Mutating a minibinder against an SGNH hydrolase-type esterase

The target is an SGNH hydrolase-type esterase domain-containing protein from unclassified Dehalococcoidia.

Target sequence, possibly a single domain: MTTATVTSGADFRRVIFLHHSTGASLIEQGDVRQRLTGLGYEFYDHGYNDDGLVLADGTWTGRNFDVPDDNTDPDGFADIFAQPLQDPPDNTFSHLMQYDVIAFKSCFPVSDIQSDDQLAEYKSYYLSIRDRIDQYPNKIFIVVTPPPQVAAYTDPEAAARARAFANWLTSDEYLNGHPNVFTFDFFDLLADPSTNTLRTDYQTDEYDAHPNELANRTIGPPFADFIDQAIKTYTAG

Starting binder: DRYREFLRYLSKIESKMLPEDRPELKELIRRFREFFSKHSDDGDLSDEEFDRAFKEFEEEAEEIEEEMKERRRERRR

Modelled complex:
């Protein structure tokens, strides 16, 4: 437990998850919203700008956070977290910061890392994100590792670098000394450990990297429980 | 190289798709891989014929992406 201050009056009830299609399926098929509601949280999510913000009761608002170019790759998140905090909120970062717990993920195209230079570049983006997060000890941030590619869209070395990126995000190197940052290792839960690509039993077919319903039903409850445990861990004094 | 780059592009498009939009792209991927497998072994097409056919797959993928974007806009209120 670090020196971060947590009080009962600043509860962490409002959770936002910024994602795209793999997050949408996880939420819907894994009953994530219902499970977190049952635990006493208000779970909001935001997909593509065209879909926008969904409220804790499941209501689609038709409004969005104006995610730049709908880019949730590592560079896109670095750009989002670099935005100024504004009141009233008028950019993606400021909208996210209206919540107590911010979870976010990239999608499976990220899990095809072409070189050691690209891997280092992705890490540098997440270091800059962490530097910004350090300014907000009154919030909790949950990094969700990018889901794996299918074998058809990657090669063993690129997939291994994707595993290395997920491992780094879960490591003490990234997390130690940053007590309000937690990593849910979505990659590891989805990937075959021998190939670092999506498990065959989690595939709809060999050309679709979206995890199937079995995967989402299996992983959704642990994802919801992880958010709950991250909050309890941070608030435990 | 061009083959792998095109597959990466297709993967990026698919990552943005809702389930109901994916079948058309998956069928294109299946046809493209069959085309590439058939013609890469024997070289039965001239370079120009191969490039023209490849470009047609690329154009079809772009059309699918644009149609997906239009359908998503139509769903919003």
């Amino acid at each position: 437990m670090t020196t971060a201050t947590v009080t009962s009056g600043a509860d962490f009830r409002r959770v936002i998850f910024l994602h795209h299609s793999t997050g949408a399926s996880l939420i819907e098929q894994g009953d994530v919203r219902q499970r977190l509601t049952g635990l006493g949280y208000e779970f909001y999510d935001h997909g593509y700008n065209d879909d926008g913000l969904v409220l804790a009761d499941g209501t689609w608002t038709g409004r969005n956070f104006d995610v730049p170019d709908d880019n949730t790759d590592p560079d896109g998140f670095a750009d989002i977290f670099a935005q100024p905090l504004q009141d009233p909120p008028d950019n993606t970062f400021s909208h996210l910061m209206q919540y107590d717990v911010i979870a976010f993920k990239s999608c499976f195209p990220v899990s095809d890392i072409q070189s050691d230079d690209q891997l280092a570049e992705y890490k540098s983006y997440y270091l800059s994100i962490r530097d910004r997060i350090d300014q907000y000890p009154n919030k909790i941030f949950i990094v969700v590792t990018p889901p794996p590619q299918v074998a058809a869209y990657t090669d063993p070395e690129a997939a291994a670098r994707a595993r290395a990126f997920a491992n780094w995000l879960t490591s003490d190197e990234y997390l130690n000394g940053h007590p309000n940052v937690f990593t849910f290792d979505f990659f590891d839960l989805l990937a075959d450990p021998s190939t670092n690509t999506l498990r065959t039993d989690y595939q709809t077919d060999e050309y679709d990297a979206h995890p199937n319903e079995l995967a989402n039903r299996t992983i959704g409850p642990p994802f919801a429980d992880f958010i709950d445990q991250a909050i309890k861990t941070y608030t435990a004094g | 190289d061009r083959y792998r780059e095109f597959l990466r592009y297709l993967s990026k498009i698919e990552s943005k798709m809702l389930p109901e939009d994916r079948p058309e792209l998956k069928e294109l991927i299946r046809r493209f891989r069959e085309f590439f497998s058939k013609h890469s072994d024997d070289g039965d097409l001239s370079d120009e014929e191969f490039d023209r056919a490849f470009k047609e797959f690329e154009e079809e993928a772009e059309e699918i992406e644009e149609e997906m974007k239009e359908r998503r806009r139509e769903r919003r209120r």

All structures and binding changes here are computational predictions, not measurements.

Is the interaction with the target likely to be reinforced by E14R+R75H? No, it is likely to be badly undermined. In the starting design, binder E14, on helix 1, rests against the like-charged target D208 and hydrogen bonds through its backbone to target H210. Binder R75, on helix 3, has no lasting contact. Arginine might seem a natural partner for D208, but the mutant cannot be placed reliably on the target, so no new contacts explain the loss.

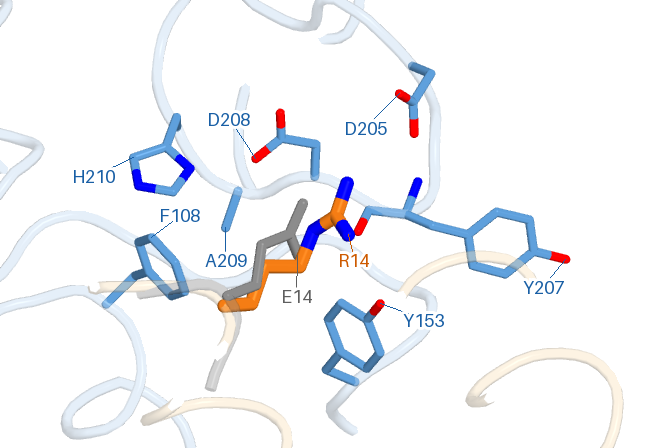
E14R near target D208, A209 and H210, with the old side chain gray, the new one orange and target residues blue. Only one of the repeated predictions is pictured each time, with dashes for its possible hydrogen bonds; the text goes by what most predictions agree on, which may be fewer bonds.

How would binding shift if the binder took on S15D? It would probably stay about level. Binder S15, on helix 1, makes backbone hydrogen bonds to target S21 and Y48 and nestles against C107, F108 and P109. Aspartate keeps all this and adds hydrogen bonds to target H20, S21 and Y48. The cost of burying a charge may cancel their benefit.

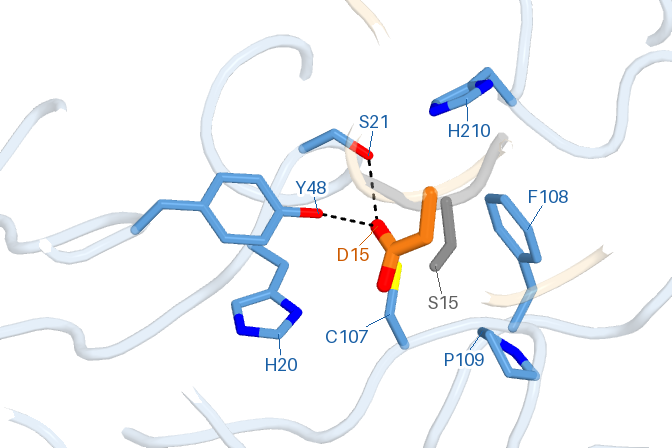
S15D among target H20, S21, Y48 and F108.

True or false: compared with the best design so far, still the starting one, S15I+M17Q changes predicted binding very little. False; it deteriorates. Isoleucine retains the serine's contacts, and binder loop position 17 only grazes target S21 and H210 as either residue. The contacts leave the drop unexplained, though a branched, nonpolar side chain may suit position 15 poorly.

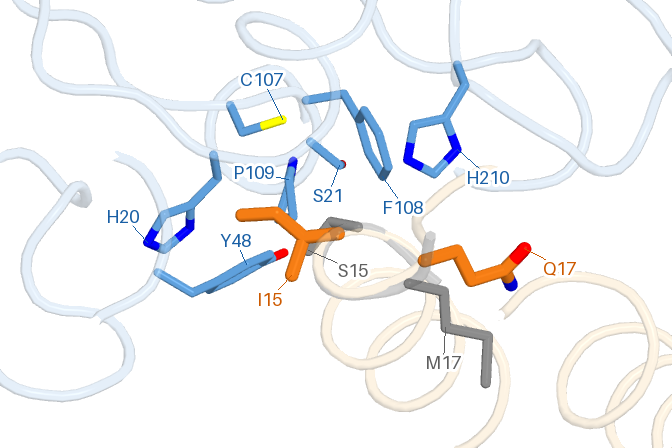
S15I+M17Q with target S21, Y48, F108 and H210.

After R4E, how well does this binder bind? Probably about as well as before. Binder R4, early in helix 1, forms a salt bridge with target D155 and a hydrogen bond to the backbone of T154. Glutamate holds neither, which suggests that these links contribute little, as is common for charge pairs exposed to water.

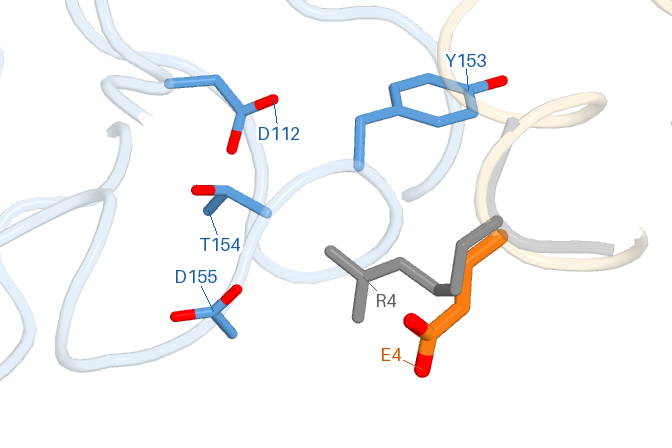
R4E near target T154 and D155.

Is S15W likely to reinforce the interaction? No, it is predicted to weaken it severely. No dependable bound structure emerges. The binder's serine sits closely among target S21, Y48 and C107 to P109, so a plausible reading is that a site able to accept aspartate has no room for tryptophan's double ring.

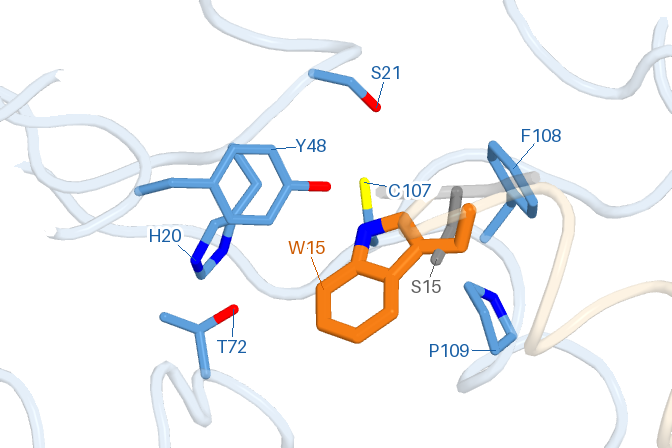
S15W with target S21, Y48, C107, F108 and P109.

How would binding shift with R33Y? It would probably not shift. Binder position 33, on helix 2, leans on target Y207 as either arginine or tyrosine, and elsewhere binder R75 gains a salt bridge to target D51. Arginine already offers a flat group and a carbon chain, so a ring may add little.

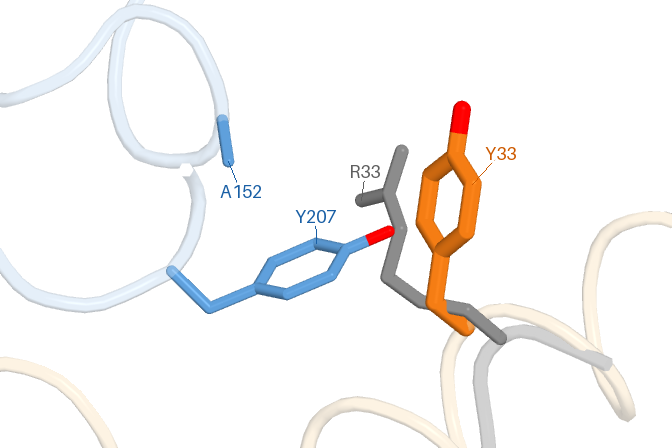
R33Y beside target Y207.

True or false: E14R+R72K changes predicted binding very little. False; it deteriorates sharply. Binder R72, on helix 3, had lain against target Y48, but the mutant again has no trustworthy placement. Both pairs containing E14R fare alike, which casts suspicion on that mutation, although it is never tested alone.

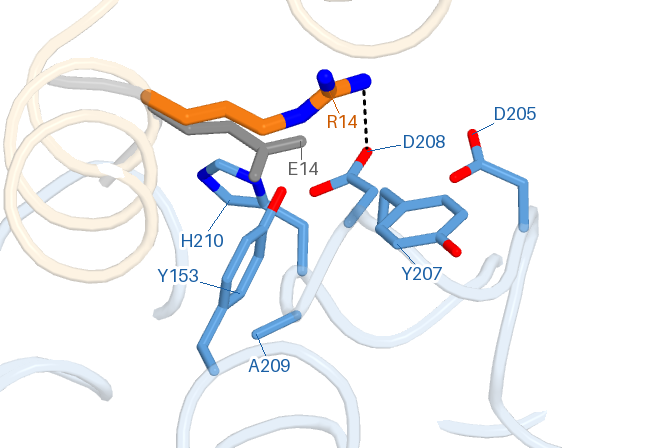
E14R with target Y207, D208, A209 and H210.

After R4N+L7A, how well does the binder bind? Probably less well than before. Asparagine gives up the links from binder R4 to target T154 and D155, while alanine still touches target Y153 from helix 1. Since R4E lost the same links harmlessly, the likelier cause is that alanine covers less of the tyrosine ring than leucine does.

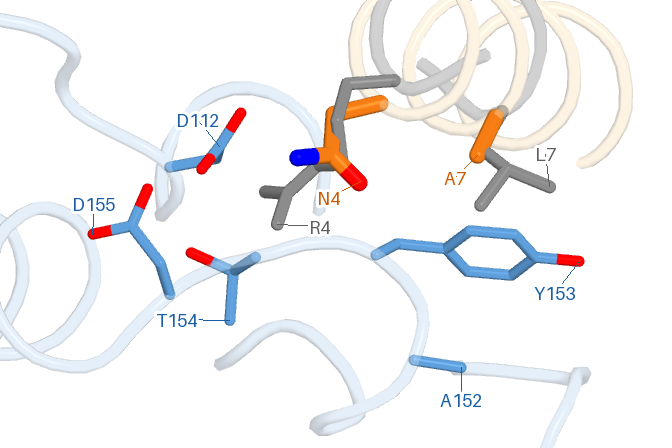
R4N+L7A near target Y153, T154 and D155.

Is the interaction likely to be reinforced by K12R+R33V? Yes, it likely is, and this becomes the best design so far. On helix 1, binder R12 keeps the lysine's salt bridge to target D73 and also reaches P109, while binder V33 preserves the contact with target Y207. Arginine's broader tip may help by pairing a charge and covering the proline at once, but this step cannot divide the credit between the mutations.

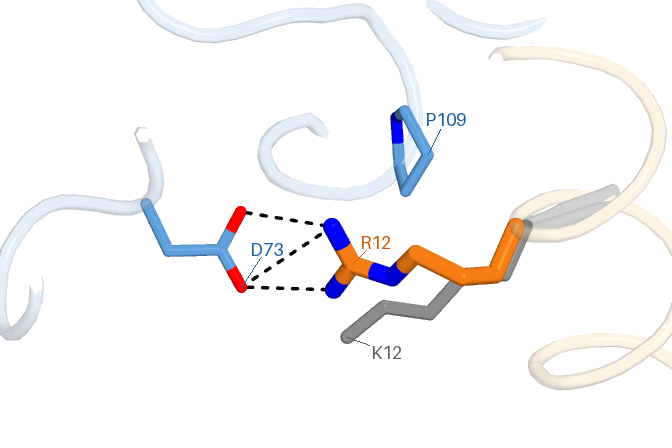
K12R beside target D73 and P109.

How would binding shift if this new design took on R12Y+R73L? It would probably hold steady. Binder Y12 loses the salt bridge to target D73 but stays against P109. On helix 3, the binder's R73 only brushes target D50, and leucine makes no lasting contact. Covering the proline may therefore matter as much as pairing the charge. Neither mutation is kept.

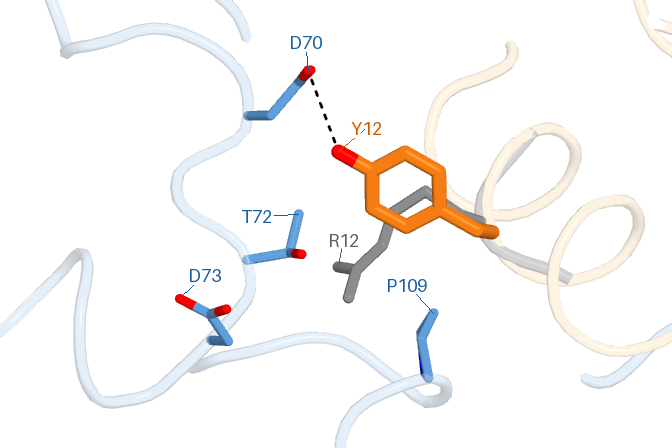
R12Y near target D73 and P109.

True or false: R22Q+R30K changes predicted binding very little. True. On helix 2, binder R22 lies against target H210 and hydrogen bonds to it, whereas glutamine scarcely reaches it. Binder position 30 has no stable partner as either residue. Possibly in compensation, binder M17 and P19 pick up contacts with H210, and L18 with target S21.

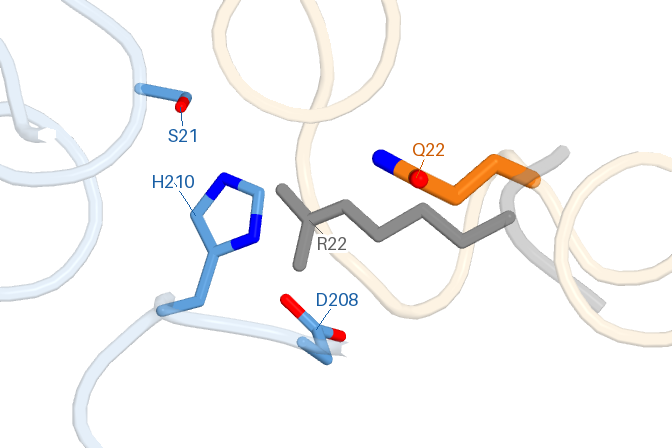
R22Q near target S21, D208 and H210.

After S11R, how well does the binder bind? Probably far less well. Binder S11, on helix 1, hydrogen bonds to target Q149 and tucks against Y153. With arginine the modelled complex is too uncertain to read, but a long side chain may simply not fit where serine does.

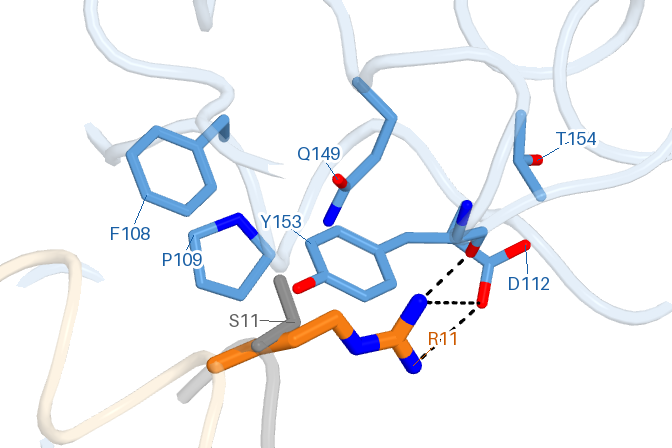
S11R among target F108, D112, Q149 and Y153.

Is K26I likely to reinforce the interaction? Yes, binding is predicted to improve, and the mutation is carried forward. Binder K26, on helix 2, forms salt bridges with target D205 and D208. Isoleucine surrenders both and settles against Y207 and D208. Meanwhile binder R30 takes over the pairing with D205, and E14 gains hydrogen bonds to target H210 and the backbone of A209. The gain may come from placing a nonpolar side chain beside the ring while a neighbour handles the charge.

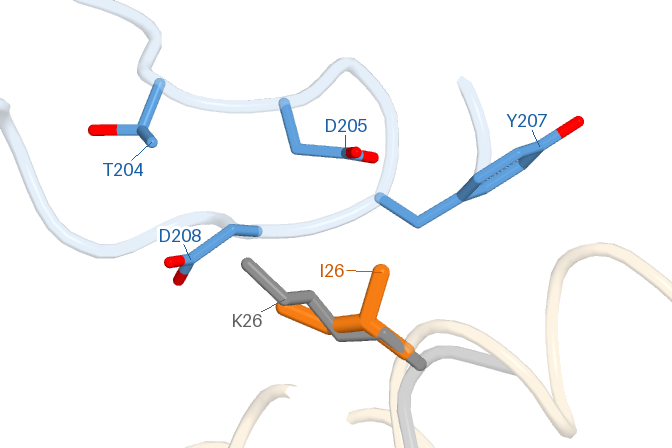
K26I with target D205, Y207 and D208.

How would binding shift if the binder then took on I29A? It would probably strengthen, making this the best design so far. Binder position 29, on helix 2, touches target Y153 and Y207 both before and after, and binder R30 adds a salt bridge to target E206. Alanine favors helices, and its small size may let this one sit more comfortably against the two tyrosines.

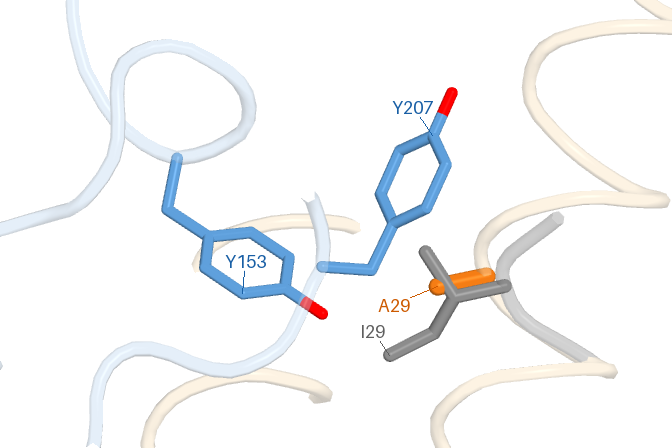
I29A beside target Y153 and Y207.

True or false: E14M+P19E changes predicted binding very little. False; it deteriorates greatly. Methionine still touches target D208 and removes the like-charge pairing, but loses the binder glutamate's contact with H210 and its hydrogen bond to the A209 backbone. Binder P19, on helix 2, has no steady partner, and its replacement just skims target Q29. A new salt bridge from binder R22 to D208 does not rescue the design. Every pair that replaces E14 does badly, suggesting that its fit outweighs the repulsion, though losing the proline could also contribute.

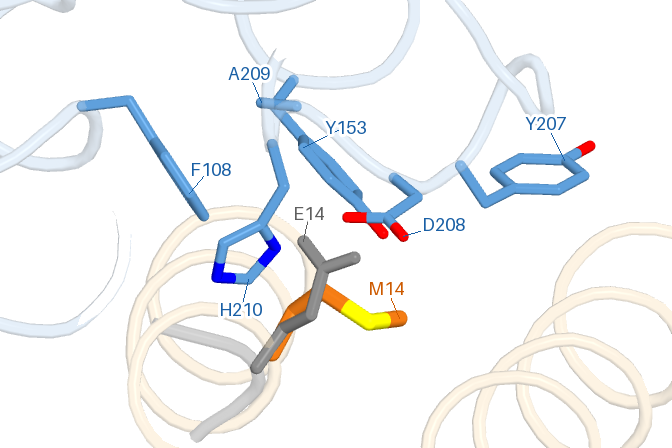
E14M near target D208, A209 and H210.

After S11W+R76F, how well does the binder bind? Probably much less well. Binder W11 spreads over target F108, P109, D112, Q149 and Y153, and F76, on helix 3, adds target D51 and W60 to the arginine's contact with D50. Yet the serine's hydrogen bond to Q149 disappears, binder R8 leaves target Q114, and R12 leaves P109. Together with S11R, this suggests that bulk at position 11 disturbs its neighbours, however much surface it touches.

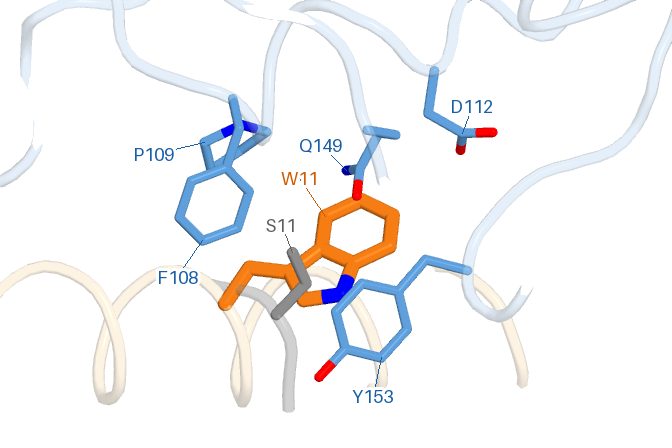
S11W among target F108, P109, D112, Q149 and Y153.

Is K16N likely to reinforce the interaction? No, it likely leaves it as is. Binder K16, at the end of helix 1, rests on target Y48. Asparagine stays there and adds side-chain and backbone hydrogen bonds to it, while binder R30 loses its bridge to target E206. These changes may offset each other, and the lysine is retained.

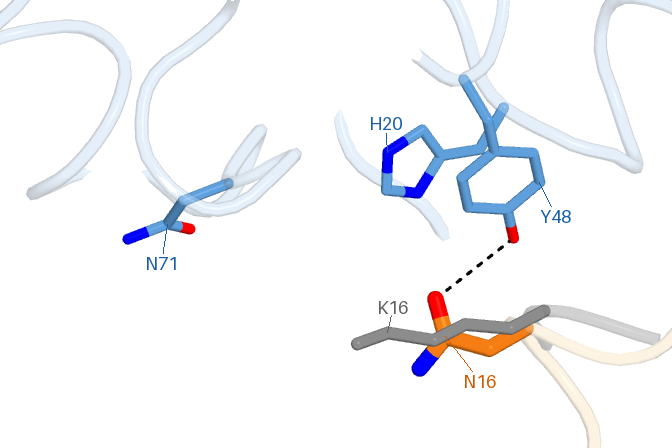
K16N beside target Y48.

How would binding shift with R4M? It would probably stay much the same. Methionine trades the binder arginine's hydrogen bond to the target T154 backbone for contact with Y153, while still touching T154. Binder R8 gains salt bridges to target D112 and D155, and R30 loses its bridge to E206. As with R4E, position 4 appears tolerant.

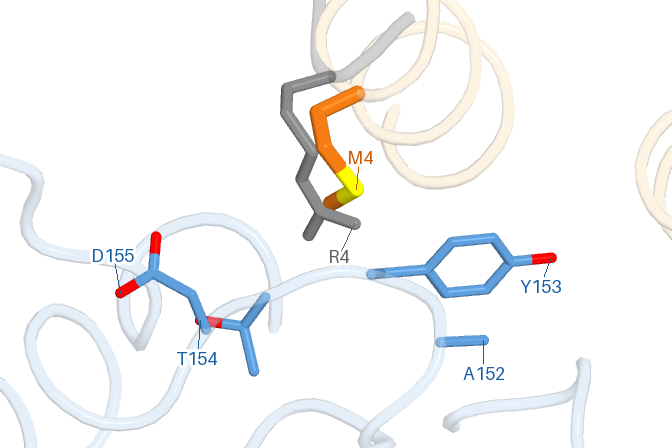
R4M near target Y153, T154 and D155.

The best design overall carries K12R+K26I+I29A+R33V and is predicted to bind far better than the starting one, with a confidently modelled interface.

Final binder: DRYREFLRYLSRIESKMLPEDRPELIELARRFVEFFSKHSDDGDLSDEEFDRAFKEFEEEAEEIEEEMKERRRERRR

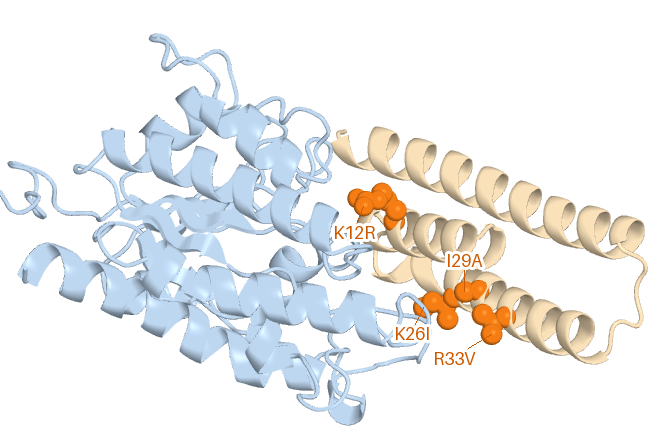
The final complex, with the target pale blue, the binder pale orange and the side chains that differ from the start as orange spheres.

Against this target, the predictions favor a close-fitting helix 1. That means serine at binder position 11 by target Q149 and Y153, a small polar residue at 15 by S21 and Y48, and probably leucine at 7 on Y153. They also favor keeping glutamate at 14 near A209 and H210, and a broad side chain such as arginine at 12 to reach P109.

On helix 2, they favor compact nonpolar residues around target Y207: isoleucine at 26, alanine at 29 and, less certainly, valine at 33, with binder R30 pairing with target D205 and E206. Binder positions 4, 16 and 22 look more forgiving, and helix 3 mutations are never tested alone. The predictions argue against bulk at 11 or 15, against replacing E14 merely because an acid lies nearby, and against assuming that extra contacts mean tighter binding.